The target is the putative endonuclease SegE-like GIY-YIG domain-containing protein.

Target sequence: MEVPEKEDFYGFVYLITNCANGKKYVGKKFFWSMKTRQVKGKKKRFLAESDWQDYWGSNAQLKEDVETAGKANFQREILHLCKTKSECSYFEAKEQIDREVLLSDDYYNSWISLKVTKKHLAKYAKRRQLTETQNGV

Starting minibinder: HIIEEIRQTLEQLSLVRRFIKFARWNIEAMRNGGDFDNEENRALFRALFGSEDAIEEEEAELEEFQEMEREYEEELRELLRELAQ

Predicted complex (target, then binder):
Amino acid sequence: MEVPEKEDFYGFVYLITNCANGKKYVGKKFFWSMKTRQVKGKKKRFLAESDWQDYWGSNAQLKEDVETAGKANFQREILHLCKTKSECSYFEAKEQIDREVLLSDDYYNSWISLKVTKKHLAKYAKRRQLTETQNGV
Amino acid sequence: HIIEEIRQTLEQLSLVRRFIKFARWNIEAMRNGGDFDNEENRALFRALFGSEDAIEEEEAELEEFQEMEREYEEELRELLRELAQ
């Protein structure tokens, strides 16, 4: 997987496809990570390229399938290149919702990492009558 | 040996400065909305990611990177003094 000008981006949203059965996974990955090493007995922070080139997601079943079948049976593609950390999180959630990954047996995804609280939506609650529904899950 | 340490320090400064830029872009997006093609997506992004608590966390992260920048700038000065001997 090649990413031109990766220095201009914080991370990306990706799609993994199991080529044997068509099952998919939507995730995000950052190009860089902060690490710590010991230098002269002191902890020193540094930035390093992440494992993004060999990263196949964090889902347990997906990891097992990749280990069992081998990486050659899986395809990775970039859905969005993101300039900010929050845009990565937003586009990841948007893709997961739009694809209905939690309602489909065609996806490995088992949860969506998006924190939403009543405090977050207070502005919109005034303009929209937010209704609590038994079916709003 | 000293030349390699200078090279590594310059590489880290370049990365840290890039992360300072990323953090400033993120804070701007959180306050005013990201670079989206429609206003509904922009408004939803701000509602979800633009809270004062989230912005404060990102500002603290920006300060962390700025501290790292100062640390690597000082290391570079020390290395350059050593090289100039």
């Amino acid at each position: 997987m090649e990413v031109p000008e990766k220095e201009d981006f914080y991370g990306f949203v990706y799609l993994i496809t199991n080529c044997a059965n068509g099952k998919k996974y939507v995730g995000k990955k950052f190009f860089w990570s902060m690490k710590t090493r010991q230098v002269k007995g002191k902890k020193k922070r540094f930035l390093a390229e992440s494992d993004w080139q060999d990263y196949w997601g964090s889902n347990a079943q997906l990891k097992e399938d990749v280990e069992t079948a081998g990486k050659a049976n899986f395809q990775r593609e970039i859905l969005h290149l993101c300039k900010t950390k929050s845009e990565c999180s937003y586009f990841e959630a948007k893709e997961q919702i739009d694809r209905e990954v939690l309602l489909s047996d065609d996806y490995y995804n088992s949860w969506i990492s998006l924190k939403v609280t009543k405090k977050h939506l207070a502005k919109y609650a005034k303009r929209r009558q937010l209704t609590e529904t038994q079916n709003g899950v | 040996h000293i030349i390699e340490e200078i090279r590594q320090t310059l590489e880290q400064l370049s990365l840290v400065r890039r992360f300072i830029k990323f953090a400033r872009w993120n804070i701007e997006a959180m306050r005013n909305g990201g670079d989206f093609d429609n206003e509904e997506n922009r408004a939803l992004f701000r509602a979800l990611f633009g809270s004062e608590d989230a912005i404060e966390e990102e500002e603290a992260e920006l300060e962390e990177f700025q501290e790292m920048e100062r640390e690597y700038e000082e290391e570079l000065r020390e290395l350059l003094r050593e090289l100039a001997q």

Every effect described here comes from scoring the interface of a predicted structure, and neither structures nor outcomes have been confirmed by experiment.

## Design 1

What does methionine in place of Leu15 do in the binder's first helix?

Result: Predicted affinity is about unchanged. Both hydrophobic side chains rest against target Trp32 and Leu47, and methionine also reaches Ala48, to no evident benefit. The parent sequence, meaning the best so far, is replaced only when a design beats it, so it stays.

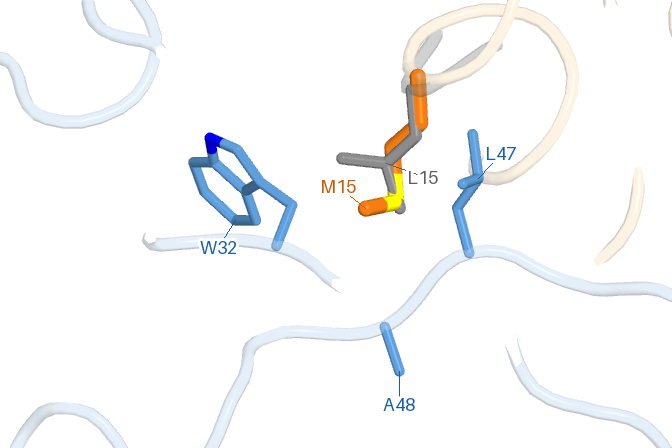
Methionine (orange) in place of binder Leu15 (gray), with target Trp32, Leu47 and Ala48 (blue). These views use one predicted model apiece and draw its polar contacts as dashes; the description keeps to bonds found in a majority of the models.

## Design 2

How does phenylalanine in place of Glu75, in the third helix, fare?

Result: It ties with the parent sequence in silico. The salt bridge to target Lys44 disappears and the ring finds no lasting partner, suggesting that this charge pair is dispensable.

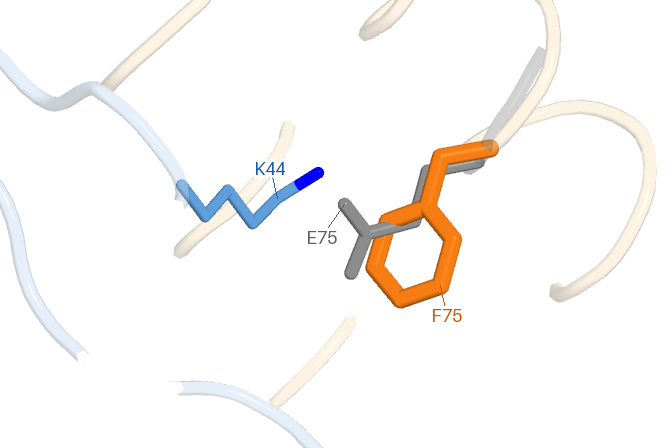
Phenylalanine in place of Glu75, with target Lys44.

## Design 3

What follows from tryptophan in place of Arg18, histidine in place of Phe36 and isoleucine in place of Leu48?

Result: The prediction hardly moves. Trp18 keeps target Glu7 and adds Trp32, while the loop's His36 stays against target Tyr90 and Phe91. In the second helix, Ile48 settles onto target Leu114 and Val116. Losses elsewhere, including binder Val16's contact with target Leu47, may offset these gains.

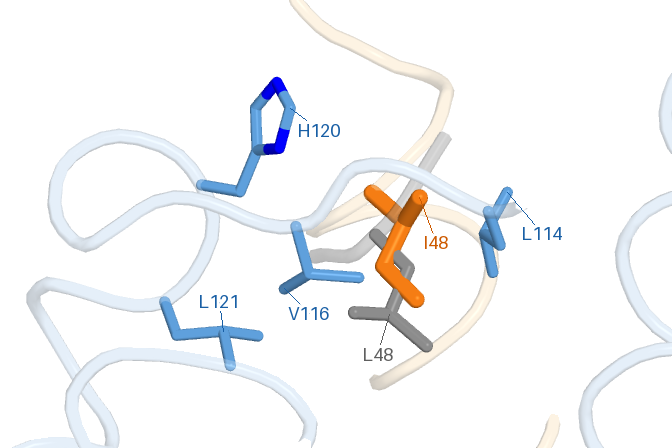
Isoleucine in place of Leu48, with target Leu114, Val116, His120 and Leu121.

## Design 4

What is the effect of tyrosine in place of Ala29, in the first helix?

Result: It is expected to reduce affinity. Alanine has no stable contact, whereas tyrosine meets target Thr84 and Glu87. Added contact does not explain the decline, though a bulky ring may suit this polar patch poorly.

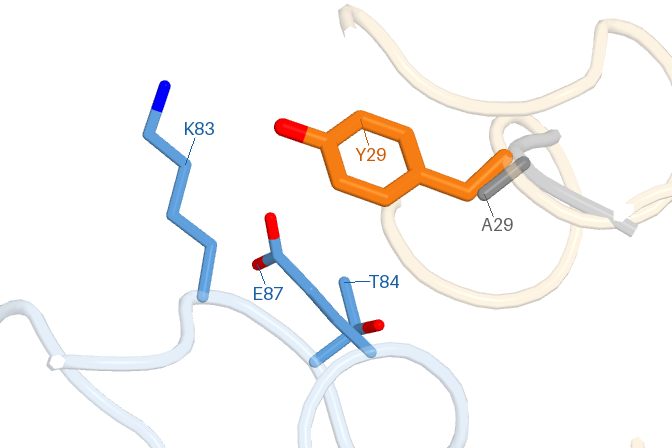
Tyrosine in place of Ala29, with target Lys83, Thr84 and Glu87.

## Design 5

How does the binder respond to isoleucine in place of Phe22, arginine in place of Leu44 and tryptophan in place of Glu64?

Result: Predicted affinity decreases sharply. The first helix's Phe22 spans target Asp8, Phe9 and Tyr10, but the smaller isoleucine reaches only Tyr10. Arg44 brings a charge against target Tyr90, and Trp64 gives up the salt bridge to target Arg45. Losing the ring at 22 is a plausible cause, but is not tested alone.

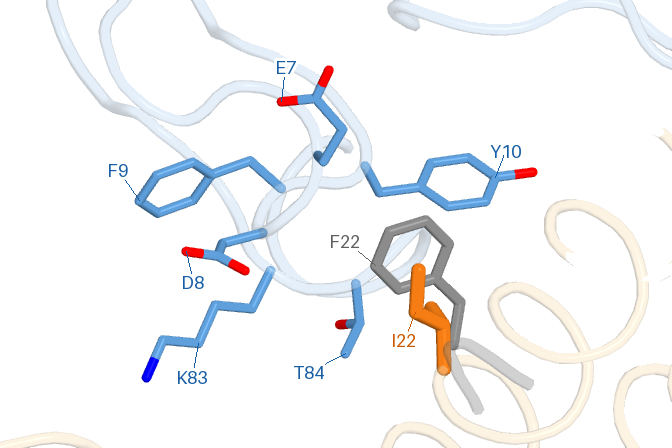
Isoleucine in place of Phe22, with target residues including Asp8, Phe9 and Tyr10.

## Design 6

What happens with alanine in place of both Leu15 and Glu63, plus threonine in place of Glu64?

Result: The design is level by the score. Ala15 loses target Trp32 but retains Leu47, position 63 has no regular partner either way, and Thr64 cannot form the salt bridge to target Arg45. Neither that bridge nor leucine's bulk appears essential.

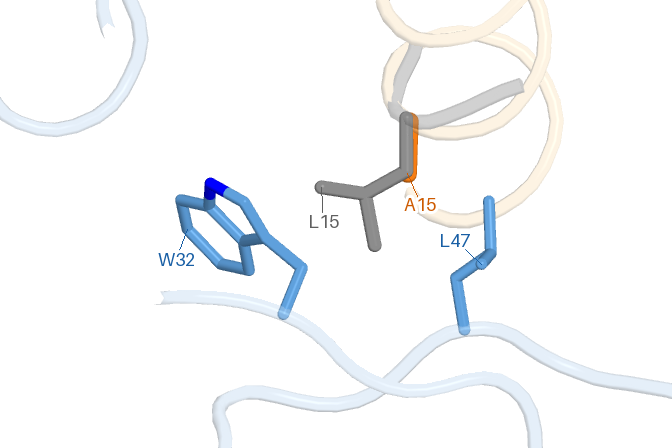
Alanine in place of Leu15, with target Trp32 and Leu47.

## Design 7

What does methionine in place of Phe19, in the first helix, do?

Result: It comes out ahead in the prediction and enters the parent sequence. Methionine touches the same target residues, Tyr10, Trp32 and Leu47, and binder Met68 now reaches that leucine too. A flexible hydrophobic chain may fit this patch more comfortably than a rigid ring.

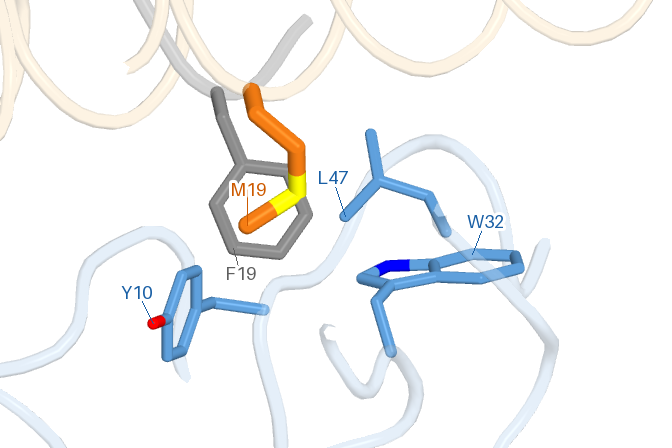
Methionine in place of Phe19, with target Tyr10, Trp32 and Leu47.

## Design 8

How does aspartate in place of Met19 compare?

Result: It is far inferior by the score. Aspartate loses target Tyr10 and Trp32 and only grazes Leu47. Unlike methionine or phenylalanine, it is probably too short to cover this largely nonpolar surface, and its charge would be costly to bury.

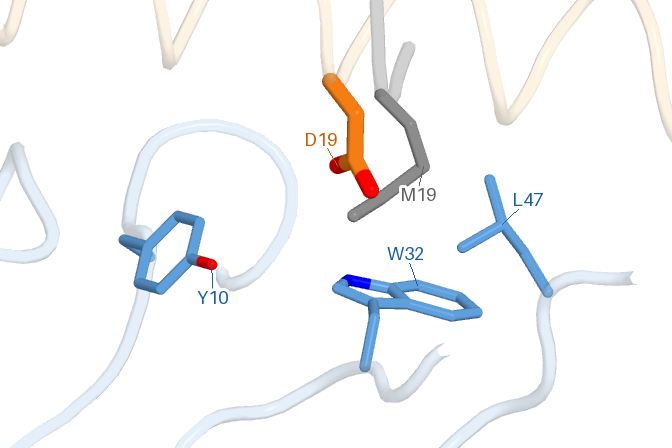
Aspartate in place of Met19, with target Tyr10, Trp32 and Leu47.

## Design 9

What comes of glutamate in place of Asn26, glutamine in place of Met30 and valine in place of Leu44?

Result: Predicted affinity holds steady. In the first helix, Glu26 keeps the hydrogen bonds to target Ser86 and trades one to Thr84 for one to the Lys85 backbone. Position 30 stays peripheral. The shorter Val44 loses target Tyr90, as does binder Asn41, so gains and losses may cancel.

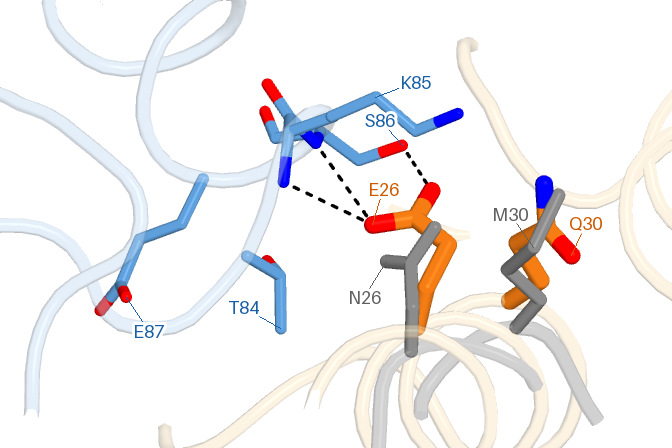
Glutamate in place of Asn26 and glutamine in place of Met30, with target Thr84, Lys85, Ser86 and Glu87.

## Design 10

What about glycine in place of His1, aspartate in place of Asn41 and phenylalanine in place of Glu64?

Result: The design outperforms in silico, and all three mutations carry forward. Asp41, in the second helix, keeps the hydrogen bond to target Tyr90 and adds a salt bridge to Lys94. Phe64 replaces a salt bridge with packing against target Met34 and Arg45. Either could help, whereas position 1 shows no persistent contact.

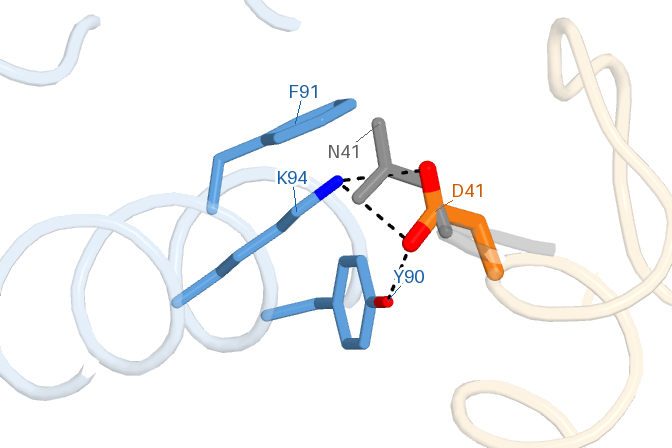
Aspartate in place of Asn41, with target Tyr90, Phe91 and Lys94.

## Design 11

How does glutamate in place of Gln8, in the first helix, perform?

Result: It is expected to leave affinity much the same. Glutamine has no steady partner and glutamate merely brushes target Arg37, apparently too lightly for the opposite charges to matter.

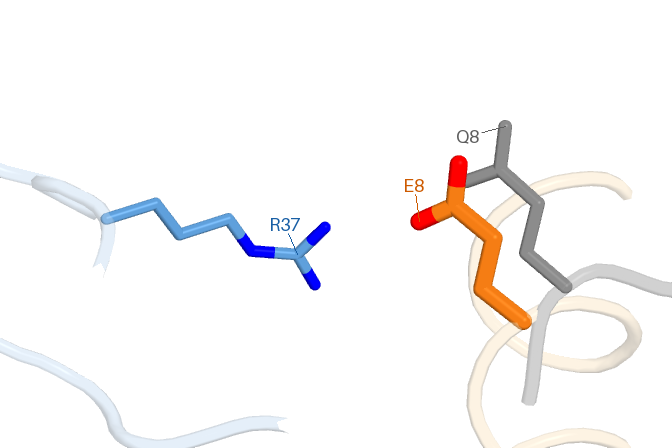
Glutamate in place of Gln8, with target Arg37.

## Design 12

What changes with glutamine in place of Asn26?

Result: The prediction is a draw. The longer amide shifts a hydrogen bond from target Thr84 to the Lys85 backbone while holding Ser86, and the backbone of binder Asp35 bonds to target Glu87. The two polar networks seem about equivalent.

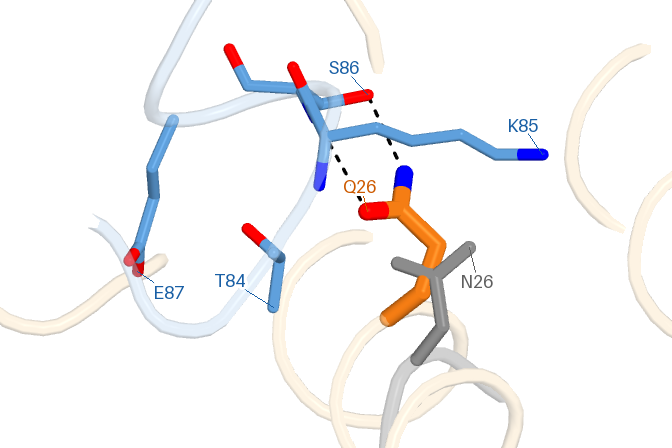
Glutamine in place of Asn26, with target Thr84, Lys85, Ser86 and Glu87.

## Design 13

What do tryptophan in place of Arg18, leucine in place of Phe49 and isoleucine in place of Phe65 do together?

Result: The design comes out behind in the prediction. Trp18 loses target Trp32, the second helix's Leu49 loses target Ser89, and the third helix's Ile65 leaves target Met34 and Leu47. Since Trp18 is tolerated in Design 3, the missing phenylalanine rings are likelier causes, though neither is isolated.

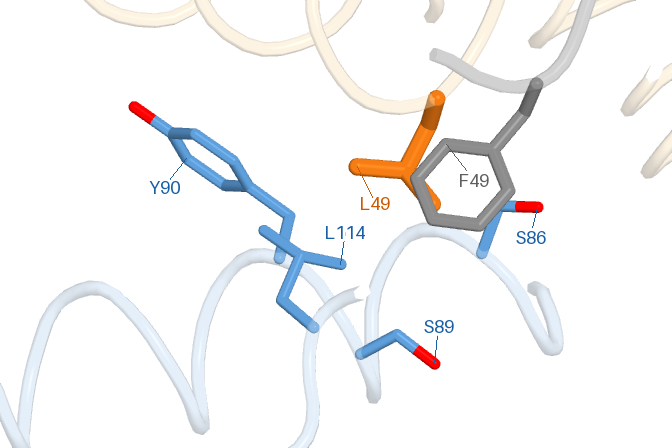
Leucine in place of Phe49, with target Ser86, Ser89, Tyr90 and Leu114.

## Design 14

How do glutamate in place of Asn26, leucine in place of Phe36 and aspartate in place of Asn38 fare?

Result: Predicted affinity increases, and all three join the parent sequence. Glu26 lies along target Thr84, Lys85 and Ser86, hydrogen bonding to the last two through backbone groups that may suit a carboxylate. In the loop, Leu36 retains target Tyr90 and Phe91, and position 38 still lacks a partner. The backbone of binder Asp35 gains a bond to target Glu87, while binder Asp41 loses its bonds to target Tyr90 and Lys94. Glu26 also appears in the neutral Design 9, so the credit belongs to the combination.

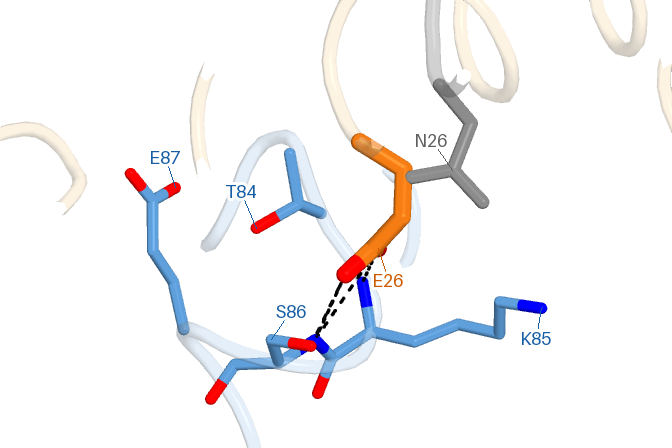
Glutamate in place of Asn26, with target Thr84, Lys85, Ser86 and Glu87.

## Design 15

What happens on restoring asparagine in place of Asp41?

Result: The two are comparable by the score, so Asp41 stays. Either residue now only skims target Tyr90, and with the salt bridge already gone, the charge probably matters little.

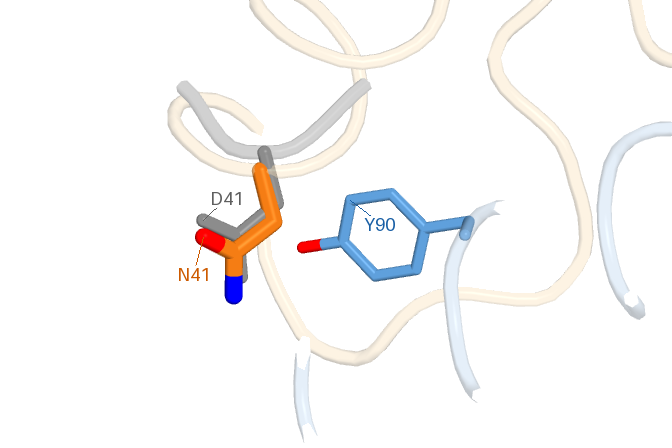
Asparagine in place of Asp41, with target Tyr90.

## Design 16

What follows from tyrosine in place of Leu44, alanine in place of Phe49 and tryptophan in place of Phe64?

Result: The design underperforms in silico by a wide margin. Ala49 gives up target Ser89, Tyr90 and Leu114 and scarcely reaches Ser86. Tyr44 moves from target Tyr124 to Tyr90 and Leu121, and Trp64 keeps target Met34 and Arg45. Binder Asp41 regains its bonds without rescuing the design. A cavity left by Phe49 is a likely explanation, consistent with the milder decline in the design containing Leu49, although the other mutations may contribute.

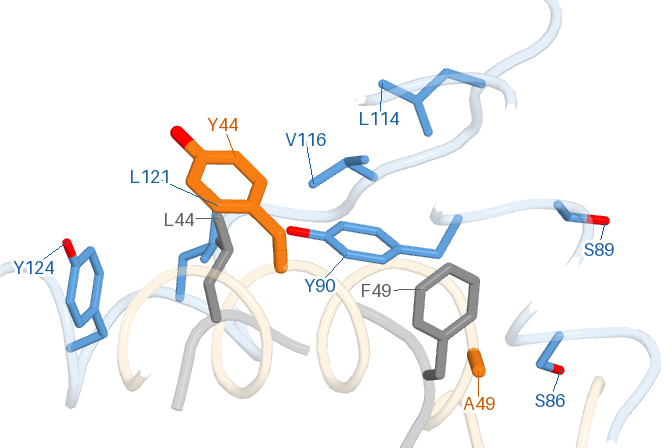
Tyrosine in place of Leu44 and alanine in place of Phe49, with target residues including Ser89, Tyr90, Leu114, Leu121 and Tyr124.

## What the predictions favor

Design 14 is the best overall, far ahead of the start in predicted affinity. It carries Gly1, Met19, Glu26, Leu36, Asp38, Asp41 and Phe64.

Final sequence: GIIEEIRQTLEQLSLVRRMIKFARWEIEAMRNGGDLDDEEDRALFRALFGSEDAIEEEEAELEFFQEMEREYEEELRELLRELAQ

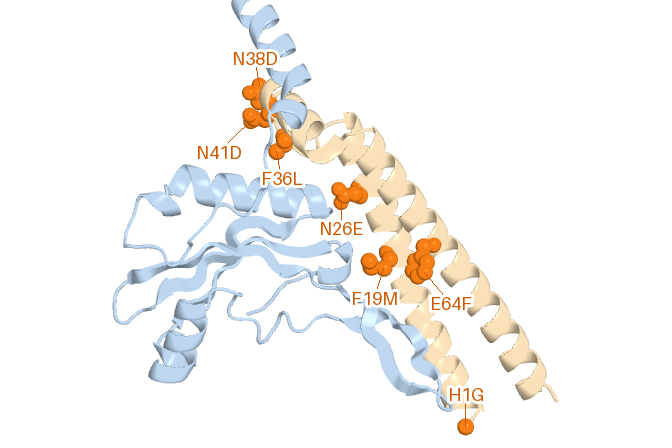
The final complex, with the target pale blue, the binder pale orange and side chains that differ from the start as orange spheres.

The predictions favor hydrophobic coverage on either side of a polar contact. On one side, binder Met19 and Phe22 cover the patch around target Tyr10 and Trp32, while binder Phe64, Phe65 and Met68 cover target Met34 and Leu47. Methionine at 19 is the only improvement shown by a lone mutation. On the other side, binder Phe45 and Phe49 set aromatic rings against target Ser86 and Tyr90. Between these patches, binder position 26 suits a hydrogen bond acceptor facing target Ser86. Binder Glu58 and Glu61 pair with target Lys85, though their value, like that of binder Phe45 and Met68, is untested.

Binder positions 8, 15 and 75 tolerate the changes tried. The predictions argue against aspartate at 19, tyrosine at 29 and, on evidence from combined mutations only, smaller side chains at 22, 49 and 65.